The target was the polymerase beta nucleotidyltransferase domain-containing protein from Butyrivibrio.

Target sequence: MCNIVTMKNNVGDSFGVADIKKDIIEEIIKIAAECKLIDTIYLFGSSLEKRCTKRSDIDLAIVSNVTRSRLFRSKSYDDFKTKLYKINEDQDYDILTFNSQAALDKSKEFVARDILTKGKIIFKNV

Starting minibinder sequence: VFDLLEEETDDEIVEKTADFLAAKGYVSAEEVERVLEEAFRSIREFGEPLFDKEEFEKLIGKLSDKDADIIYEAIVVVWYRYVIKPKMAQ

Folding the sequences together gives this model.
Amino acid sequence: MCNIVTMKNNVGDSFGVADIKKDIIEEIIKIAAECKLIDTIYLFGSSLEKRCTKRSDIDLAIVSNVTRSRLFRSKSYDDFKTKLYKINEDQDYDILTFNSQAALDKSKEFVARDILTKGKIIFKNV
Amino acid sequence: VFDLLEEETDDEIVEKTADFLAAKGYVSAEEVERVLEEAFRSIREFGEPLFDKEEFEKLIGKLSDKDADIIYEAIVVVWYRYVIKPKMAQ
Repeated sequence: MCNIVTMKNNVGDSFGVADIKKDIIEEIIKIAAECKLIDTIYLFGSSLEKRCTKRSDIDLAIVSNVTRSRLFRSKSYDDFKTKLYKINEDQDYDILTFNSQAALDKSKEFVARDILTKGKIIFKNV
Repeated sequence: VFDLLEEETDDEIVEKTADFLAAKGYVSAEEVERVLEEAFRSIREFGEPLFDKEEFEKLIGKLSDKDADIIYEAIVVVWYRYVIKPKMAQ
């Protein structure tokens, strides 16, 4: 159980987040800004809900500007993942990637439905 | 146009993906099946798509970036099915 607090993403939009995950999410936003291949990050799952606990995973959907093959082979994304896991070594993540916003919006409605309807954008590359 | 459907079983996803990619002529259906079956089994057993890195990279290296993404997408669908979807429903 936790409290829901308001925070802002990097483009000024407000969203509610579990208070126990807020500091980690702030750091995720900072390191995402260093990865040019990341276009958008959606936060979803228990990190947006009162049922969140310290043991809960942080669930992320990452929209890139390149194919998954190029993303996973890039140093930029490798650096992002390295920094991500260093924020708190006890924090586990579930990370889904999508090649484009269009791919997320259109092609896998059953996979993307929860992300698009219940998720919140925490980072947007401008 | 290749697409995966919500009602398709794990085995149907393996067969459909392998047949589609093998038809392009750069990989065999058996190579694709082996990689996907290993990843899907790992997801069901451990919650992560663990597979032989050398075998996976060899397969991906034979495919264009667009076609390699079809393999990644199959893994994402099954990973969502067993790991993400249950957590969202509970």

No binding was measured, and all structures and outcomes described here are computed predictions.

The first variant carried Y72→E in helix 4 of the binder, where the tyrosine lay against target residues R68, S69 and F72. It was predicted to be a far weaker binder than the starting design, which remained the baseline. No reliable bound arrangement emerged. This helical patch probably needed the broad face of a ring more than a charge complementary to R68.

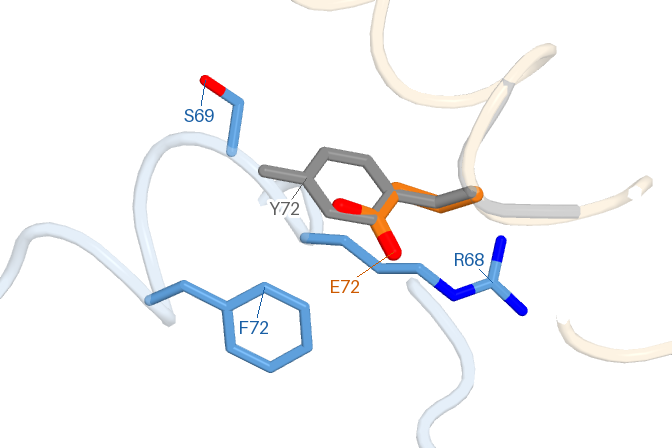
Y72→E laid onto the baseline pose beside target R68, S69 and F72, with the old side chain gray, the new one orange and target residues blue. Dashes in these pictures mark polar contacts in a single prediction; the text follows the consensus of the predictions, so the two can differ.

The substitution D69→A, also in helix 4, replaced an aspartate that packed and formed a salt bridge with target R68 and hydrogen-bonded to target N99. Once alanine was in the sequence, predicted affinity was much lower. The binder could not be placed with confidence, plausibly because a methyl group can supply neither polar interaction.

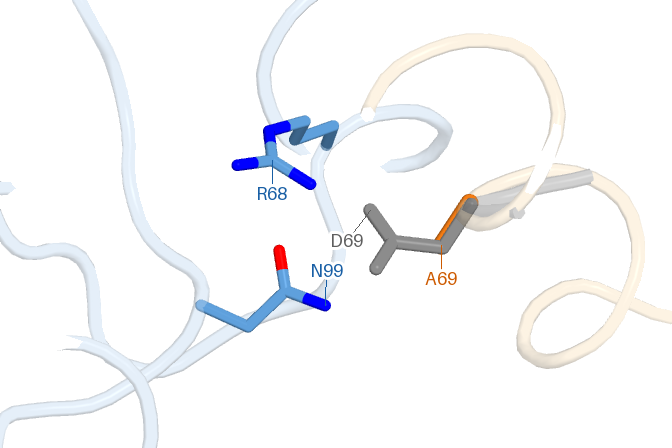
D69→A laid onto the baseline pose, with target R68 and N99.

The next variant combined L5→V, Y72→N and V83→N. Whereas Y72 was well packed, loop residue L5 only grazed target F110, and V83 in helix 4 only grazed target D94. The modelled variant engaged the target far less strongly than the baseline did, and its position was uncertain. Loss of the ring was the likeliest cause, although this variant could not separate the three effects.

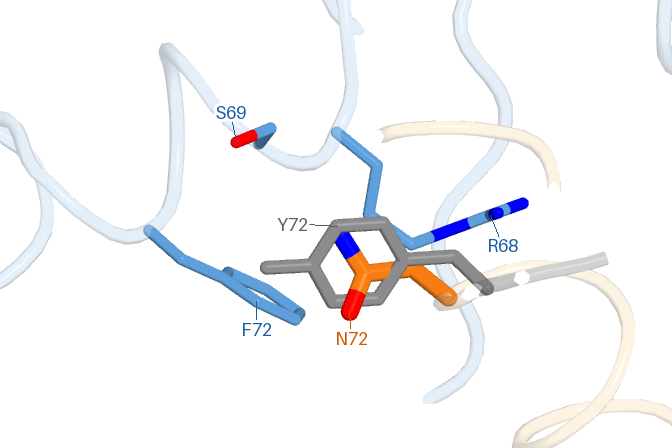
Y72→N beside target R68, S69 and F72.

Farther along helix 4, I84→K replaced an isoleucine resting on target F44 and D94. For this substitution, computed binding was much lower, with no dependable complex to inspect. Despite the acidic residues nearby, the surface of F44 presumably suited a branched hydrocarbon better than a charged amine.

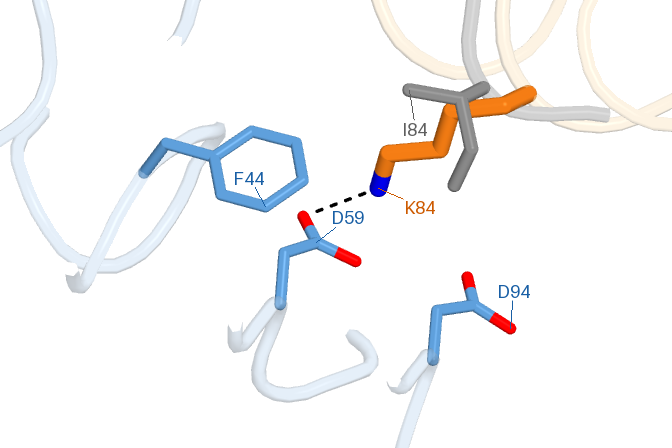
I84→K with target F44, D59 and D94.

In the binder's N-terminal loop, E6→A shortened a glutamate that lay against target F110. With alanine installed, the design was predicted to be a greatly inferior binder. Its placement was unresolved, but alanine may have been too short to cover the ring as the methylene groups of glutamate could.

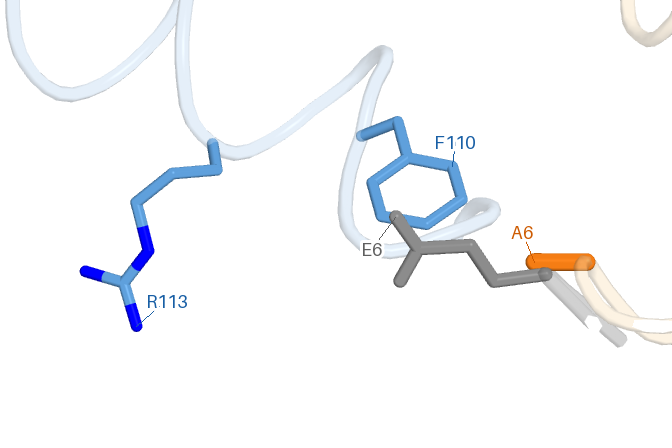
E6→A near target F110 and R113.

The substitution D69→E lengthened the binder acid that contacted target R68 and N99. It seemed inconsequential for predicted binding and was not retained. Glutamate kept the salt bridge, hydrogen-bonded to the R68 backbone and packed against target T67, R68 and N99. Together with the alanine result, this suggested that the carboxylate mattered more than its exact reach.

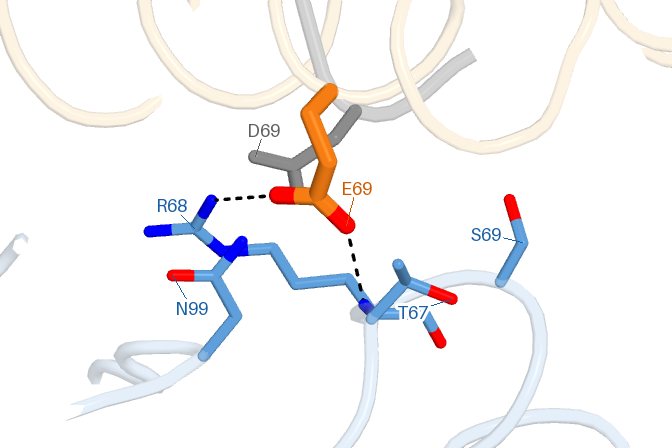
D69→E among target T67, R68, S69 and N99.

Midway along helix 4, V76→Q replaced a valine in marginal contact with target R68, L96 and V111. This variant was predicted to be a far stronger binder and became the baseline. Glutamine packed against L96 and hydrogen-bonded to both the backbone and side chain of target T97, apparently reaching polar groups on a strand that valine could not satisfy. Elsewhere, binder D69 gained a hydrogen bond to the R68 backbone, and binder K87 lost its salt bridge to target D59.

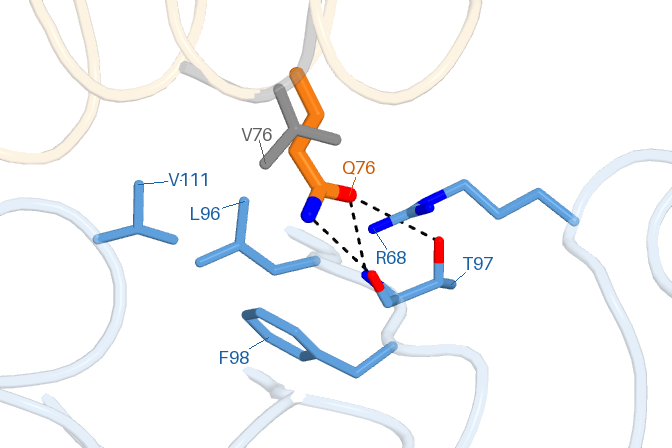
V76→Q with target R68, L96, T97, F98 and V111.

The substitutions V1→Q, L5→E and K66→E were made together. Neither the terminal V1 nor K66 in helix 4 had a persistent target contact, and L5 now brushed target K108. Once all three were present, expected affinity was higher, and they were carried forward. Q1 and E66 still had no steady partner, E5 skimmed target F110, and binder D3 lost its salt bridge to K108. These contacts did not explain the gain.

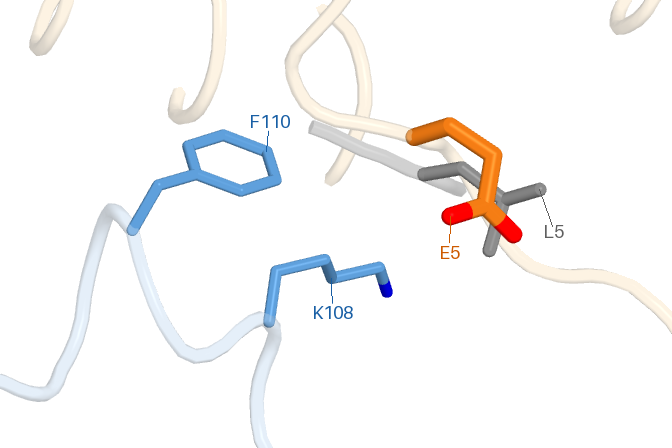
L5→E near target K108 and F110.

In helix 4, E73→N replaced a glutamate that packed and paired its charge with target R68. The variant was modelled as engaging the target about as strongly as the baseline did, and was not adopted. Asparagine made only light contact with target R68 and E109, while several contacts shifted elsewhere. The salt bridge appeared dispensable, perhaps because binder D69 already paired with the same arginine.

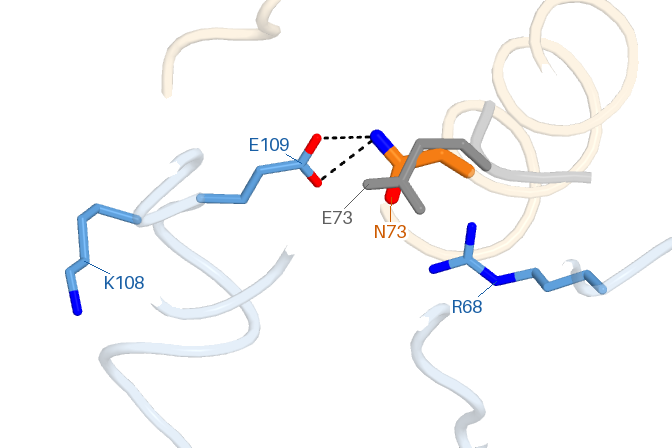
E73→N beside target R68, K108 and E109.

Another variant combined E5→Y, D65→Q and K87→Y. E5 had skimmed target F110. In helix 4, D65 packed against target T67 and R70 and paired with target R73, while K87 formed salt bridges with target D57 and D94 and a backbone hydrogen bond with target R51. For this combination, predicted binding was much lower. Y5 settled against target K108, but Q65 and Y87 kept only glancing contacts, and binder I84 lost its packing on target F44. The loss of charge pairs at two separate sites probably contributed, in unknown shares.

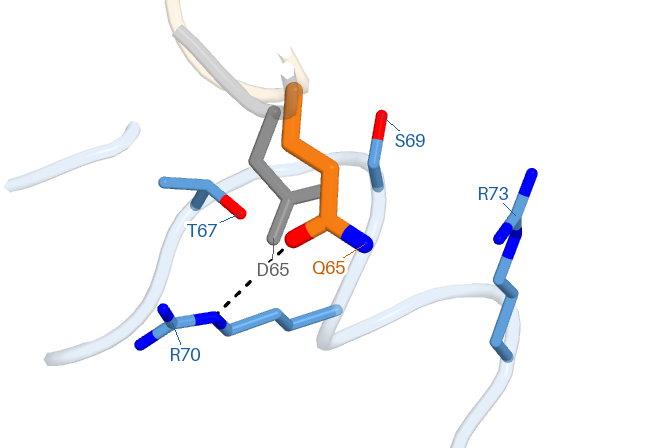
D65→Q with target T67, S69, R70 and R73.

The substitutions Q76→D, V83→K and I84→V all fell in helix 4. Q76 had contacted target L96 and T97, V83 had grazed target D94, and I84 had rested on target F44 and D94. With these installed, the design proved a far inferior binder in the prediction, and no trustworthy pose was obtained. Shorter side chains at 76 and 84 may have fallen short of their partners, but no single substitution could be blamed.

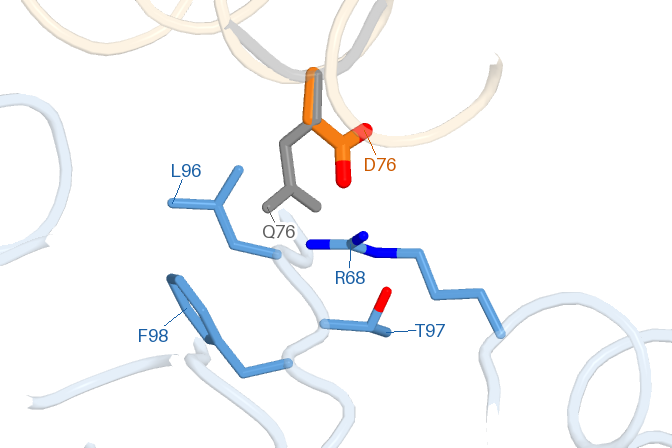
Q76→D with target R68, L96, T97 and F98.

Next, Y72→N was tested alone, removing the ring that covered target R68, S69 and F72. Placed in the baseline, it appeared highly unfavorable to computed binding. Asparagine scarcely reached R68, and binder D65 no longer packed against target T67. As with glutamate, a smaller polar side chain seemed unable to replace the aromatic surface.

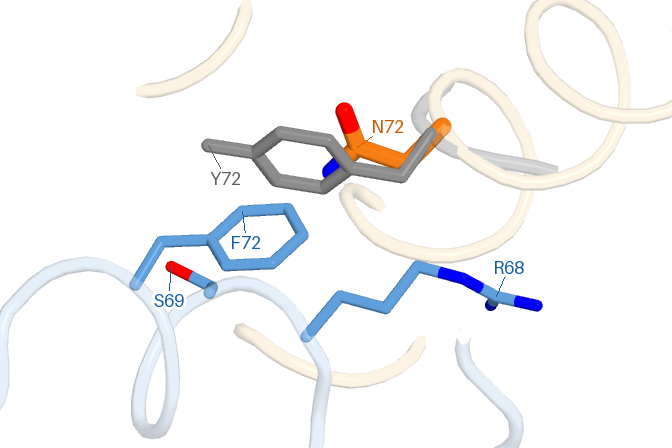
Y72→N against target R68, S69 and F72.

The following variant carried E6→D, Y72→E and Q76→M, at residues that contacted, respectively, target F110, the target helix bearing R68, and the target strand at L96 and T97. It was predicted to be a much weaker binder than the baseline. D6 still met F110, but E72 packed only against R68. M76 lay against target R68, L96 and F98 without hydrogen-bonding to T97. Since Y72→E alone had been very damaging earlier, the other two substitutions could not be judged.

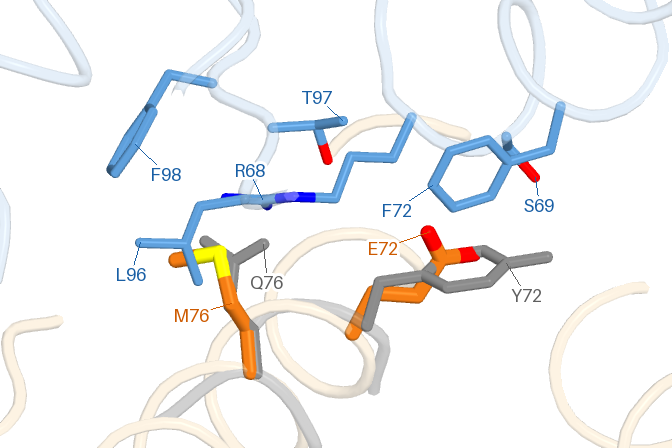
Q76→M and Y72→E with target R68, S69, F72, L96, T97 and F98.

The substitution E73→Y put a ring in place of a binder glutamate paired with target R68. Once it was in the sequence, predicted affinity was essentially unchanged, and the baseline was kept. Tyrosine packed against target E109 instead, amid gains and losses elsewhere, again suggesting that this position did not require a charge.

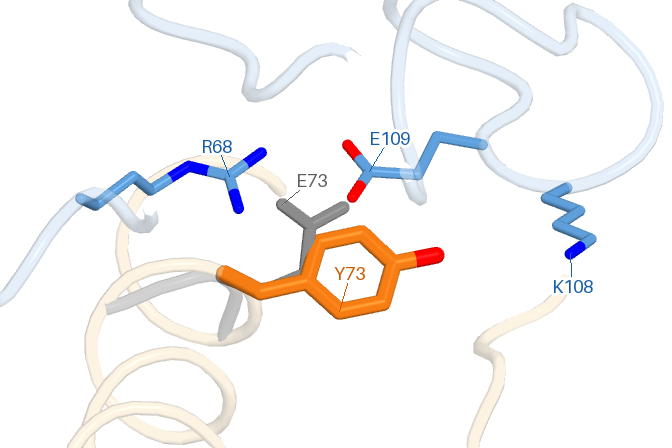
E73→Y beside target R68, K108 and E109.

In the N-terminal loop, D3→Q neutralized an aspartate that by then only brushed target K108. The modelled variant engaged the target more strongly than the baseline did, and replaced it. Glutamine itself hardly contacted target K106, but binder E6 gained a salt bridge to target R113. The benefit may therefore have been indirect, arising from a repositioned loop.

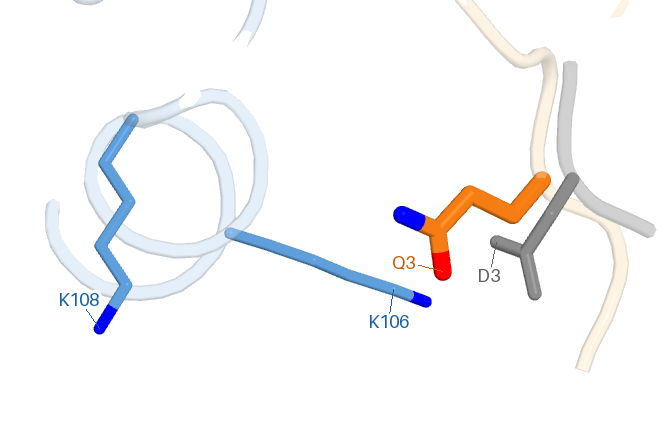
D3→Q near target K106 and K108.

The substitution D65→Q was then made alone, at the binder aspartate that lay against target T67 and R70 and paired with target R73. For this variant, computed binding was far lower. Glutamine only skirted target T67, S69 and R70, and a new backbone hydrogen bond between binder Q90 and target R51 did not compensate. This arginine-rich patch probably favored a negative charge.

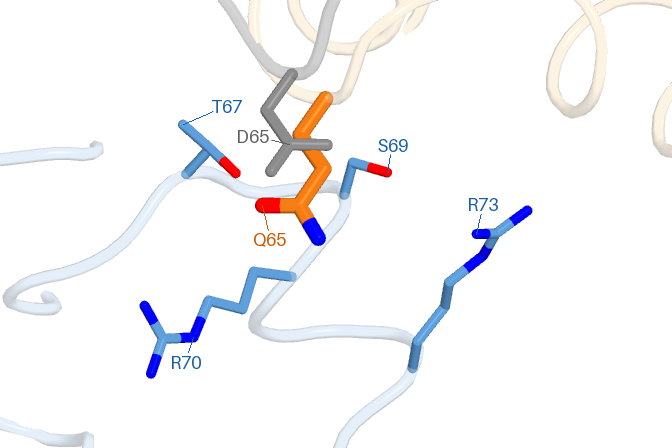
D65→Q among target T67, S69, R70 and R73.

The substitution I84→S replaced the binder isoleucine on target F44 and D94 with a small polar residue. With serine installed, the design was predicted to be an inferior binder and was set aside. Serine made no lasting contact, while binder Y80 shifted its packing from target F110 to F44, and binder V77 from F110 to target E109. As with lysine, the loss of hydrophobic packing at position 84 was the likely cost.

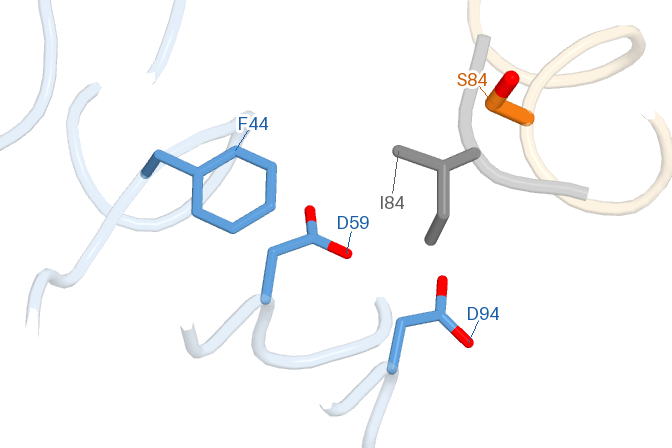
I84→S with target F44, D59 and D94.

The best design overall carried V1→Q, D3→Q, L5→E, K66→E and V76→Q. It was predicted to bind far better than the starting design, through a confidently modelled interface.

Final sequence: QFQLEEEETDDEIVEKTADFLAAKGYVSAEEVERVLEEAFRSIREFGEPLFDKEEFEKLIGKLSDEDADIIYEAIQVVWYRYVIKPKMAQ

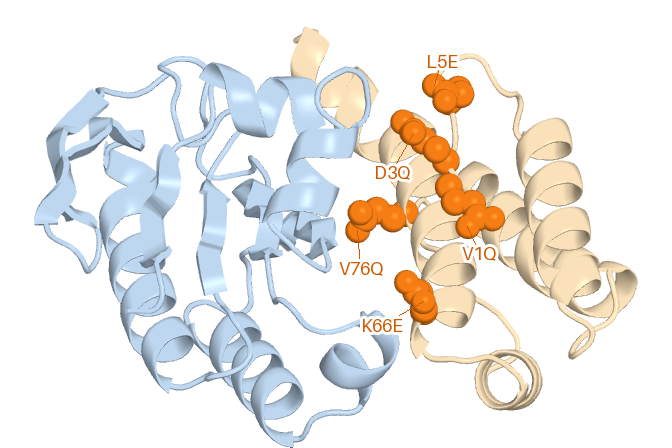
The whole final complex, with the target pale blue, the binder pale orange and side chains that differ from the start as orange spheres.

Taken together, the predictions favored a binder whose fourth helix matched successive patches of the target. Acids at binder positions 65 and 69 met target R73 and R68, with either aspartate or glutamate serving at 69, and a tyrosine at 72 covered target R68, S69 and F72. Glutamine at 76, hydrogen-bonded to the target strand at T97, gave the largest predicted gain. A hydrophobic residue such as isoleucine at 84 suited target F44. Binder K87 paired with target D57 and D94 but was varied only in combination, and binder V77, W79, Y80 and M88 supplied packing that went untested.

In the binder's N-terminal loop, the predictions favored glutamate at 6, against target F110 and R113, and glutamine over aspartate at 3. Position 73 in the helix tolerated both asparagine and tyrosine. The changes to avoid were replacing the ring at 72 with a smaller polar group, removing the acid at 65 or 69, trimming position 6 to alanine, and placing a charged or small polar side chain at 84.